# Side-chain swaps in a minibinder against a Pseudanabaena DUF7734 protein

The target was a DUF7734 domain-containing protein from an unclassified Pseudanabaena.

Target sequence: MVRGICQRLEEYSIKYPQEVLFVRLEADGHFDEVAIFKGFSSSLMHPTAFDPDMPVIPDDAKILEVDRAKAPYNPKVPEYIERNITWAQFKKKMAKAGIKI

Starting binder: NEEEIEEIIEELTDIIAFLLSVFFDRNKGKNISDEVYEKIYKKIEEEVLKELKKILSKKSYSPNKANKIVIKLIQELINKL

Predicted structure:
Amino acid sequence: MVRGICQRLEEYSIKYPQEVLFVRLEADGHFDEVAIFKGFSSSLMHPTAFDPDMPVIPDDAKILEVDRAKAPYNPKVPEYIERNITWAQFKKKMAKAGIKI
Amino acid sequence: NEEEIEEIIEELTDIIAFLLSVFFDRNKGKNISDEVYEKIYKKIEEEVLKELKKILSKKSYSPNKANKIVIKLIQELINKL
Repeated sequence: MVRGICQRLEEYSIKYPQEVLFVRLEADGHFDEVAIFKGFSSSLMHPTAFDPDMPVIPDDAKILEVDRAKAPYNPKVPEYIERNITWAQFKKKMAKAGIKI
Repeated sequence: NEEEIEEIIEELTDIIAFLLSVFFDRNKGKNISDEVYEKIYKKIEEEVLKELKKILSKKSYSPNKANKIVIKLIQELINKL
């Protein structure tokens, strides 16, 4: 069984509800930034797809960077745990947390 | 049952606040008055609650489907601002 990138990131966010993820990605030649919190994913640059089975982050997306911030997120005084984490680094973090890669 | 509904509402409150904070941080700049923020928050909360009640009353809902509908509704309401 193959799990998509979006599904795994959402699983992480459910396990760590004290964290907010900002994922910067490229898909089909377009940039996007996706915010993920408590299993909810929202594109910050594009409308949410109508189809509920279509992931916010396409499975073929190129993940550029991931940021981890403390929840609740306050944009005036953000508290970042880690910034500009590569996808390879974040995958290791998910694996250590027991999330299937 | 009422306990499940209350838990869902509390979780949605956190999600609405989060999405508004990020949306205004990334797209609308820094200086949104508290009065404008509160009006937008209340409108979003009211519309989300209406849709959630419809979804739950149908007995055929899926949690993943409900989450996507709620997120899409929040995004649409924010984009109308």

All structures and binding effects described here came from computer prediction, and none was measured at the bench.

## Trial 1: Arg26Val + Lys42Glu

Arg26Val + Lys42Glu ranked lower than the starting design, which remained the running best. Binder Arg26, in helix 1, had formed a salt bridge with target Glu33 and a hydrogen bond to target Tyr73, neither of which a valine side chain can make. Binder Lys42, in helix 2, had no consistent partner on the target. Losing the arginine therefore seemed the likelier cause, but the swaps came together and the variant could not be placed reliably.

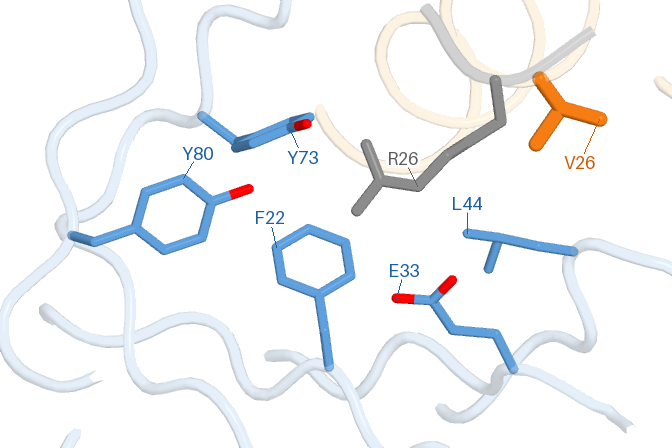
Arg26Val, with the old side chain in gray, the new one in orange, and target residues including Glu33, Leu44 and Tyr73 in blue. These views use one predicted model apiece and draw its polar contacts as dashes; only those that persist from model to model count as bonds in the text.

## Trial 2: Phe18Ser + Lys65Arg + Gln75Met

Phe18Ser + Lys65Arg + Gln75Met was predicted to weaken binding severely, and gave no trustworthy complex. In helix 1, binder Phe18 had nestled among target Val20, Ala35, Phe37 and Tyr73. In helix 3, Lys65 had touched target Pro52, while Gln75 hydrogen-bonded to target Ser42, Ser43 and Thr48. Serine cannot fill a broad hydrophobic patch and methionine lacks glutamine's amide, so either loss could have contributed.

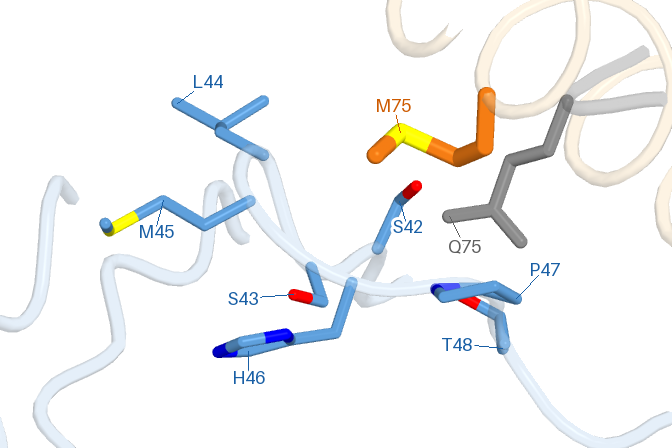
Gln75Met beside the target stretch from Ser42 to Thr48.

## Trial 3: Ile15Pro + Leu19His

Ile15Pro + Leu19His, both in helix 1, made the design more likely to bind, by the model, and gave a new running best. Binder Leu19 had only grazed target Ser42. Histidine hydrogen-bonded to that serine and to the target's Phe40 backbone, and also lay against its Ala35 and Ser41. Proline kept isoleucine's contacts with target Lys38 and Phe40 but lost Phe37. A polar ring plausibly suited this serine-rich strand better than leucine, although neither swap was tested alone.

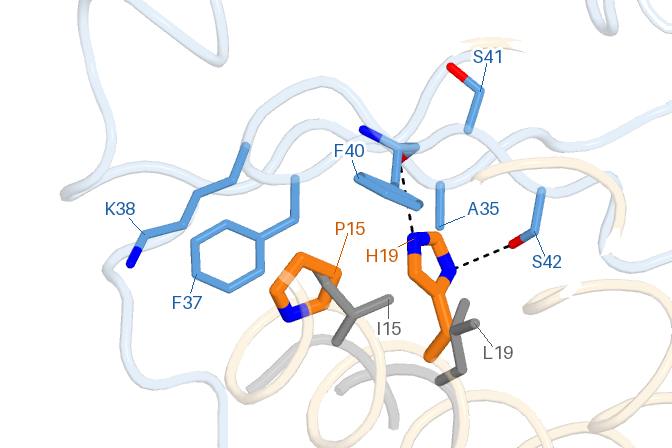
Leu19His and Ile15Pro with target Ala35, Phe37, Lys38, Phe40, Ser41 and Ser42.

## Trial 4: Arg26Val + Asn67Arg

Arg26Val + Asn67Arg was predicted to be harmful and was dropped. Valine gave up the salt bridge to target Glu33 for a faint contact with target Leu44, and nearby binder Val22 lost touch with target Phe22. In helix 3, Arg67 leaned on target Phe40 as asparagine had. The missing charge pair was a plausible cost, though the new arginine could also have been responsible.

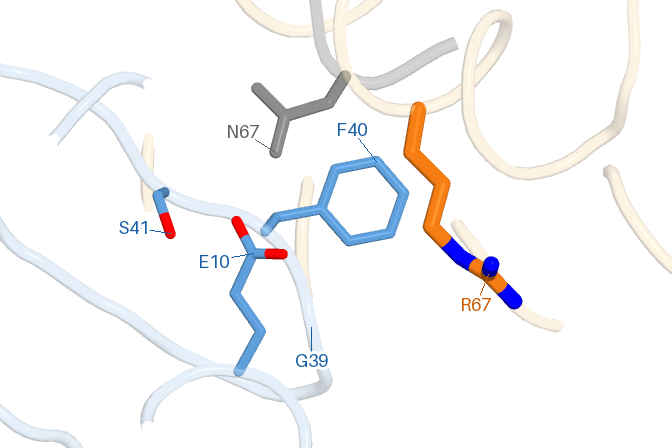
Asn67Arg with target Glu10, Gly39, Phe40 and Ser41.

## Trial 5: Gln75Glu

Gln75Glu ranked about level with the running best and was not kept. In helix 3, the glutamine had hydrogen-bonded to the target backbone at Ser43, His46 and Thr48, as well as to the Thr48 side chain. Glutamate, which accepts hydrogen bonds but normally cannot donate them, retained only the links to Thr48. Binder Lys72 gained a bond to that residue's backbone, perhaps making up the difference.

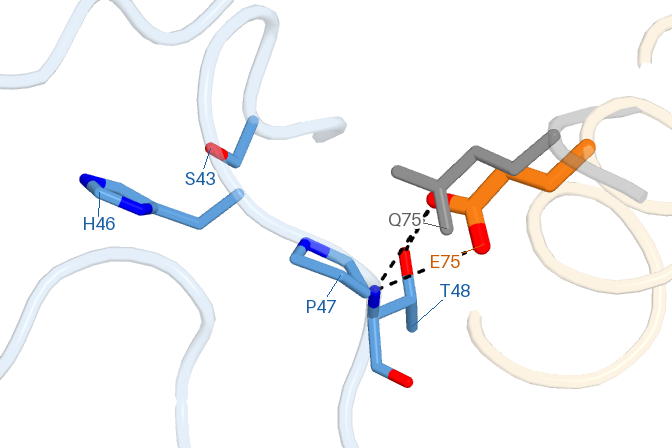
Gln75Glu with target Ser43, His46, Pro47 and Thr48.

## Trial 6: Leu12Asn

Leu12Asn left the design less likely to bind, by the model, so leucine stayed. Both side chains reached from helix 1 to target Phe40, but binder Val70 lost its contact with that ring after the swap. A small polar amide was probably a poorer neighbor for phenylalanine than leucine's hydrocarbon branch.

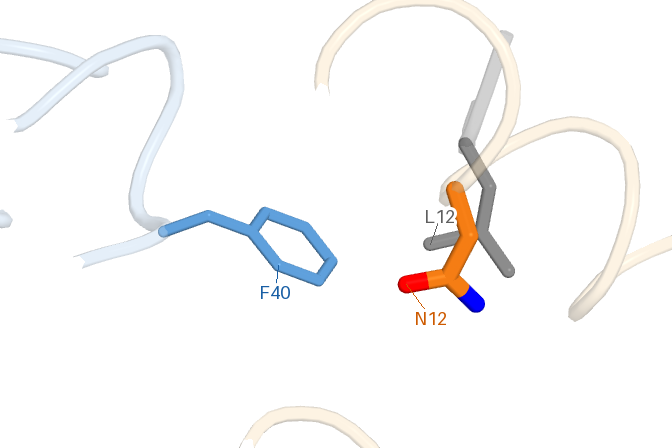
Leu12Asn next to target Phe40.

## Trial 7: Ser21Asp

Ser21Asp was predicted to be harmless, but offered no advantage and was not carried forward. Serine and aspartate both rested against target Pro75 from helix 1, and binder Lys72 picked up a hydrogen bond to the target's Thr48 backbone. The position apparently accepted a small polar residue with or without a negative charge.

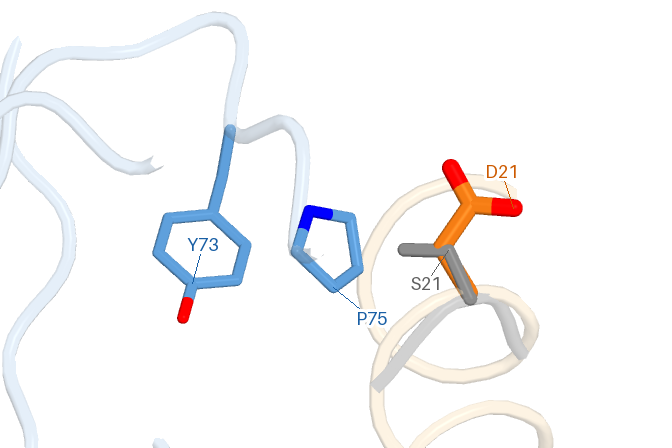
Ser21Asp with target Tyr73 and Pro75.

## Trial 8: Phe23Ile

Phe23Ile ranked higher and became the running best. In helix 1, phenylalanine had pressed against target Ser42 and Leu44, whereas isoleucine scarcely reached either. The contacts did not explain the gain. One possibility was that the bulky ring had crowded this part of the interface.

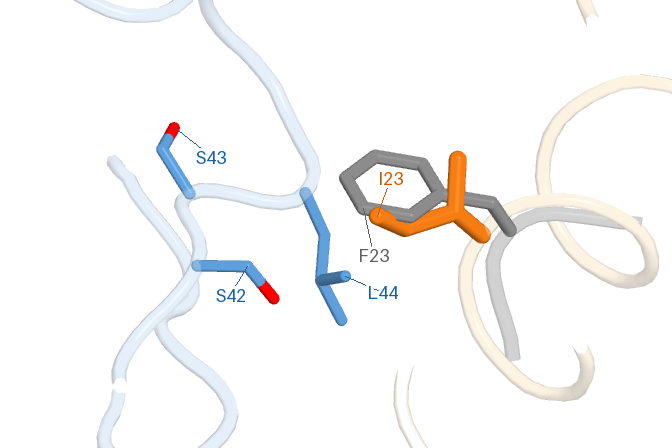
Phe23Ile with target Ser42, Ser43 and Leu44.

## Trial 9: Asp14Tyr + Ile23Asn

Asp14Tyr + Ile23Asn, both in helix 1, ranked far lower and was discarded. Binder Asp14 had touched target Phe37 and formed a salt bridge with target Lys38, and tyrosine kept only the Phe37 contact. Asn23 added a hydrogen bond to target Ser42, but binder Ser21 and Val22 slipped off target Pro75 and Phe22, respectively. Removing the acid opposite a lysine was a reasonable suspect, although its effect could not be separated from that of the asparagine.

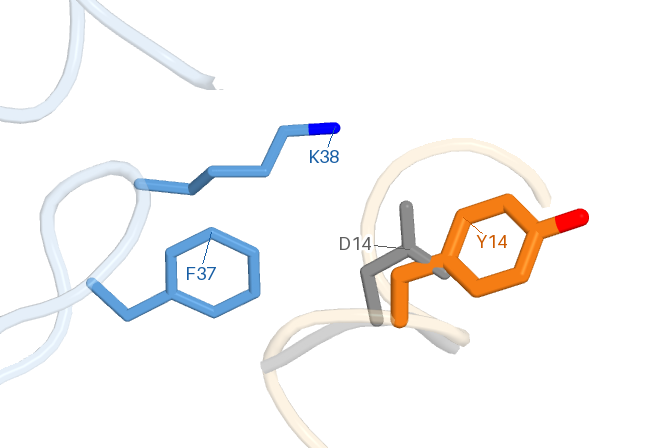
Asp14Tyr with target Phe37 and Lys38.

## Trial 10: Pro15Val + His19Ala

With Pro15Val + His19Ala, the design was far less likely to bind, by the model, and the running best stood. No dependable arrangement of the two chains emerged. Alanine could not have reproduced histidine's hydrogen bonds to target Ser42 and the Phe40 backbone, and valine replaced the proline that had sat against target Lys38 and Phe40. This pair of helix 1 positions again seemed important, with the share of each unresolved.

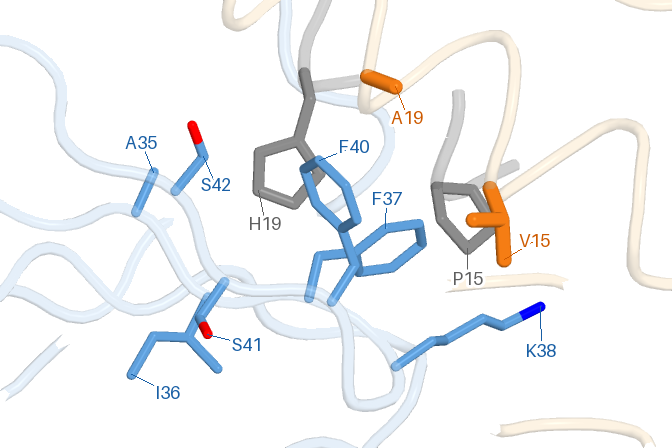
His19Ala and Pro15Val with target residues including Ala35, Lys38, Phe40 and Ser42.

## Trial 11: Asp25Tyr + Lys65Gln + Lys72Asn

Asp25Tyr + Lys65Gln + Lys72Asn was predicted to strengthen binding, and all three swaps entered the running best. In helix 1, Tyr25 kept aspartate's contact with target Pro75 and extended to target Lys76. That lysine also gained a salt bridge with binder Asp34 and a contact with binder Tyr37, drawing helix 2 into the interface.

In helix 3, Gln65 touched target Phe50 as well as Pro52, while Asn72 traded lysine's packing against target Thr48 and Phe50 for a hydrogen bond to the Thr48 backbone. Aromatic rings generally sit well against proline and the hydrocarbon stem of lysine, which may have helped here, but no single swap could be credited.

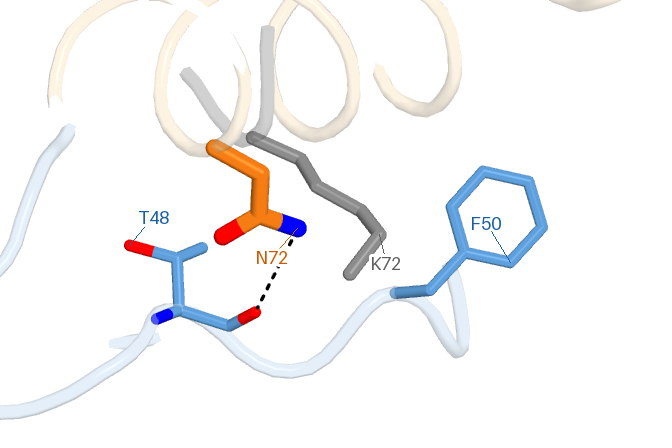
Lys72Asn with target Thr48 and Phe50.

## Trial 12: Leu12Ile + Gln65His

Leu12Ile + Gln65His ranked lower and was set aside. Isoleucine still met target Phe40, while histidine kept target Pro52 but lost Phe50. Contacts shifted elsewhere too: binder Glu11 left target Phe40, and the salt bridge from binder Asp34 to target Lys76 disappeared. A change in side-chain shape at either site may have altered how the helices sat.

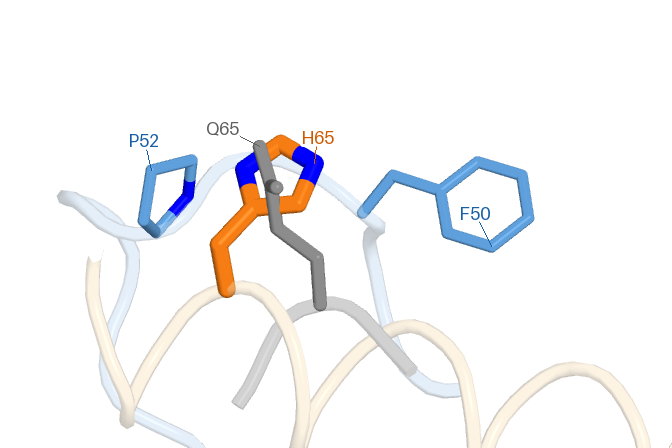
Gln65His with target Phe50 and Pro52.

## Trial 13: Asp14Glu + Tyr37Phe

Asp14Glu + Tyr37Phe was predicted to be helpful and became the running best. Binder Glu14 preserved the salt bridge to target Lys38 and the contact with target Phe37. The binder's own new Phe37, in helix 2, stayed against target Lys76, and binder Asp34 now packed against that lysine too. Binder Gln75 also bonded to the target's His46 backbone. The longer acid may have reached its partner more comfortably, or the ring may have fitted better without its hydroxyl.

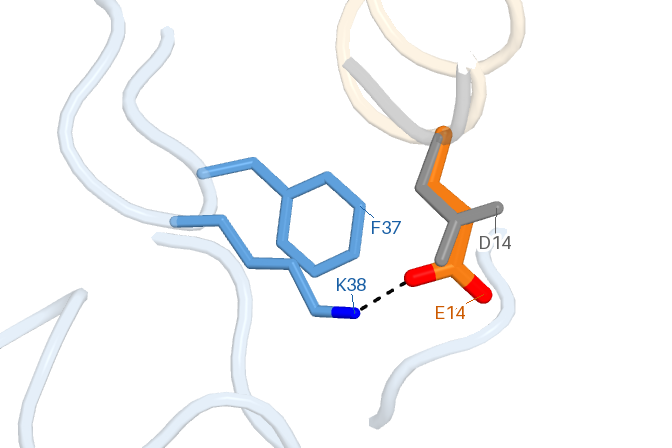
Asp14Glu with target Phe37 and Lys38.

## Trial 14: Pro63Gly + Lys68Arg

Pro63Gly + Lys68Arg, both in helix 3, was predicted to weaken binding and was not adopted. Glycine lost proline's contact with target Phe40, and binder Asn67 lost its hydrogen bond to the target's Ser41 backbone. Arginine kept lysine's bonds to the target backbone at Asp51 and Met54 and added Ala49, though it no longer touched Thr48. Glycine looked the likelier problem, since it removes packing surface and tends to loosen a helix.

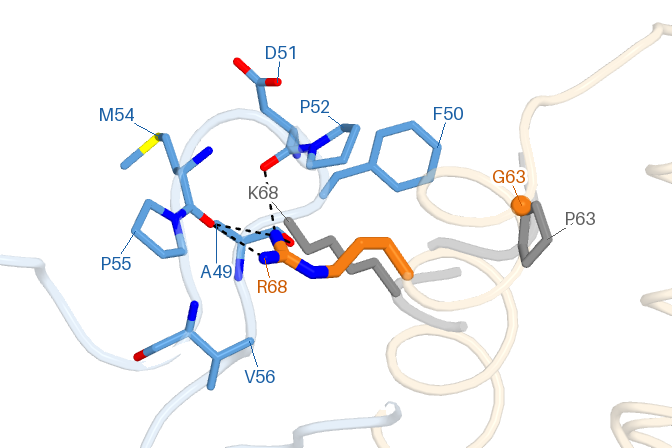
Lys68Arg and Pro63Gly with target residues including Ala49, Phe50, Asp51, Pro52 and Met54.

## Trial 15: His19Gln + Lys68Arg

His19Gln + Lys68Arg left the design about as likely to bind, by the model, and the running best was unchanged. Gln19 touched target Ser42 but made none of histidine's hydrogen bonds. Arg68 retained lysine's contacts and again reached the target's Ala49 backbone. Either both swaps were tolerated or one offset the other, so the histidine's bonds did not appear indispensable. The result also added to the suspicion of glycine in trial 14.

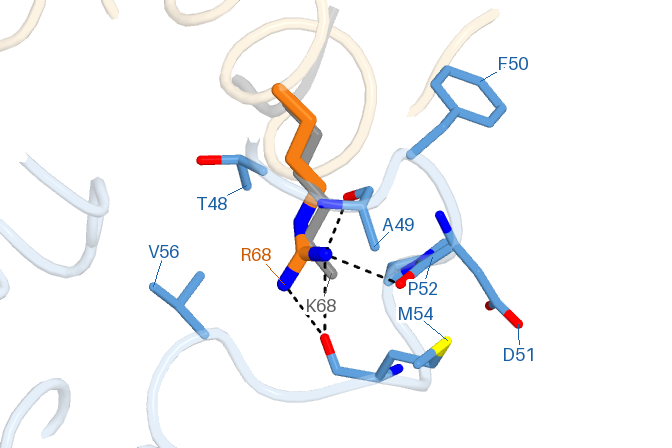
Lys68Arg with target Thr48 through Pro52, Met54 and Val56.

## Trial 16: Phe18Met + Asp34Gln

Phe18Met + Asp34Gln was predicted to be very harmful and was dropped. Binder Phe18 had spanned target Val20, Phe22, Ala35, Phe37 and Tyr73, of which methionine reached only Val20 and Phe37. In helix 2, neutral Gln34 lost the salt bridge and hardly brushed target Lys76. Both losses could have mattered, but as in trial 2, a large drop accompanied removal of the ring, suggesting that this patch needed a broad hydrophobic group.

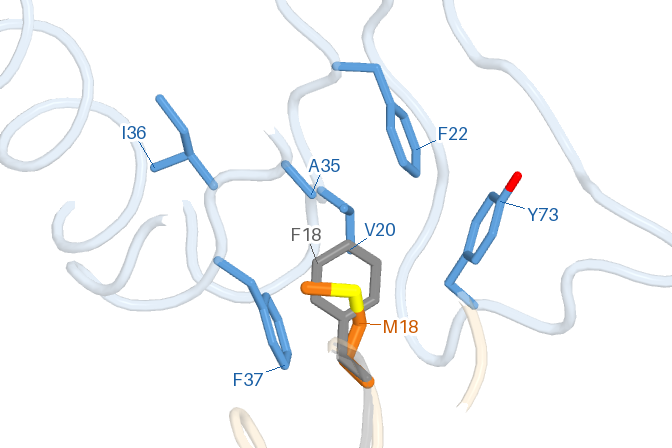
Phe18Met among target residues including Val20, Phe22, Ala35, Phe37 and Tyr73.

## Trial 17: Pro63Glu + Asn67Leu

Pro63Glu + Asn67Leu ranked lower, and neither helix 3 swap was kept. Glutamate, like glycine before it, failed to replace proline's contact with target Phe40. Leucine still lay against that ring but could not make asparagine's hydrogen bond to the target's Ser41 backbone. Binder Lys68 also lost its hold on target Thr48 and Met54, hinting that the helix was less well seated despite new contacts elsewhere.

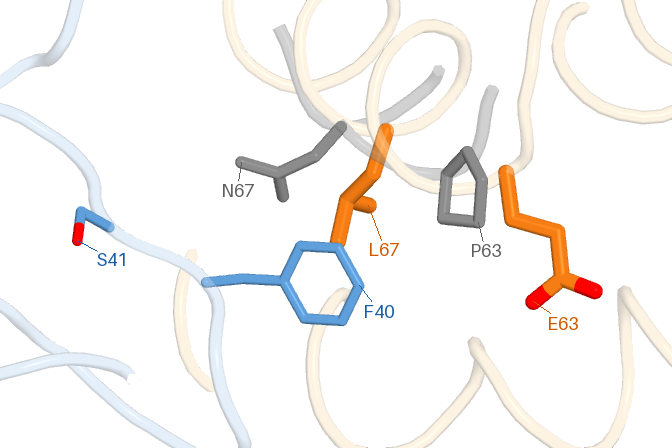
Asn67Leu and Pro63Glu with target Phe40 and Ser41.

## Trial 18: Asn67Arg

Asn67Arg on its own was predicted to weaken binding greatly and was rejected. Arginine formed a salt bridge with target Glu10 and bonded to the target backbone at Gly39 instead of Ser41. However, the binder shifted, separating its Glu11, Phe18 and Ser21 from target Phe40, Phe22 and Pro75, respectively. The long side chain probably could not fit where asparagine had, so an attractive local charge pair came at the expense of the wider interface.

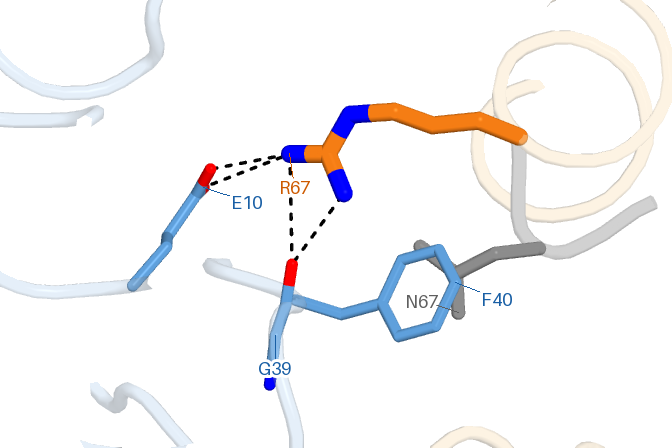
Asn67Arg with target Glu10, Gly39 and Phe40, with the old binder overlaid on the new pose.

## The best design and what the target wants

The design from trial 13 was the best overall and ranked far higher than the start. It carried Asp14Glu + Ile15Pro + Leu19His + Phe23Ile + Asp25Tyr + Tyr37Phe + Lys65Gln + Lys72Asn, and its interface was predicted with confidence.

Final binder: NEEEIEEIIEELTEPIAFHLSVIFYRNKGKNISDEVFEKIYKKIEEEVLKELKKILSKKSYSPNQANKIVINLIQELINKL

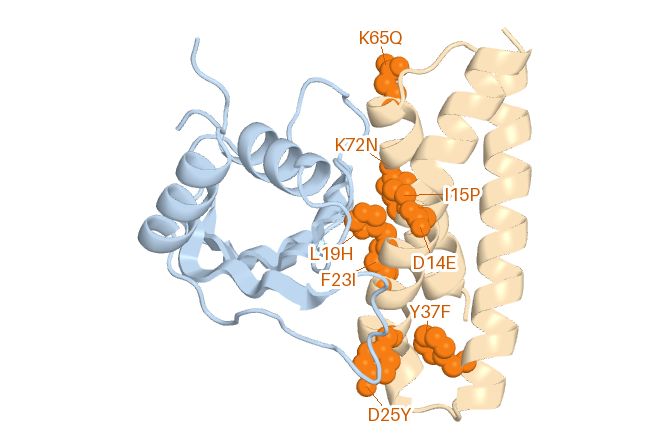
The whole final complex, with the target in pale blue, the binder in pale orange and side chains that differ from the start as orange spheres.

On binder helix 1, the predictions favored an aromatic ring at position 18 over the target patch around Val20, Phe37 and Tyr73, with hydrophobic Val22 alongside. Complementary charges flanked it: an acid at 14 for target Lys38 and arginine at 26 for target Glu33. Binder Leu12 and Pro15 supplied nonpolar surface for target Phe40, polar His19 faced target Ser42, and isoleucine was preferred to phenylalanine at 23. Around target Lys76, the favored arrangement was binder rings at 25 and 37 with an acid at 34.

On helix 3, the predictions favored Pro63 and a compact Asn67 beside target Phe40 and Ser41. The target loop from His46 to Met54 was met by Gln65 and by side chains able to hydrogen-bond to its backbone at binder positions 68, 72 and 75. Binder positions 21 and 75 each tolerated an acid.

The clearest things to avoid, from single swaps, were arginine at binder position 67 and asparagine at 12. Combined swaps also argued, less directly, against removing the binder's Phe18 ring, replacing Pro63, pairing Val15 with Ala19, or neutralizing the charges at 14, 26 and 34.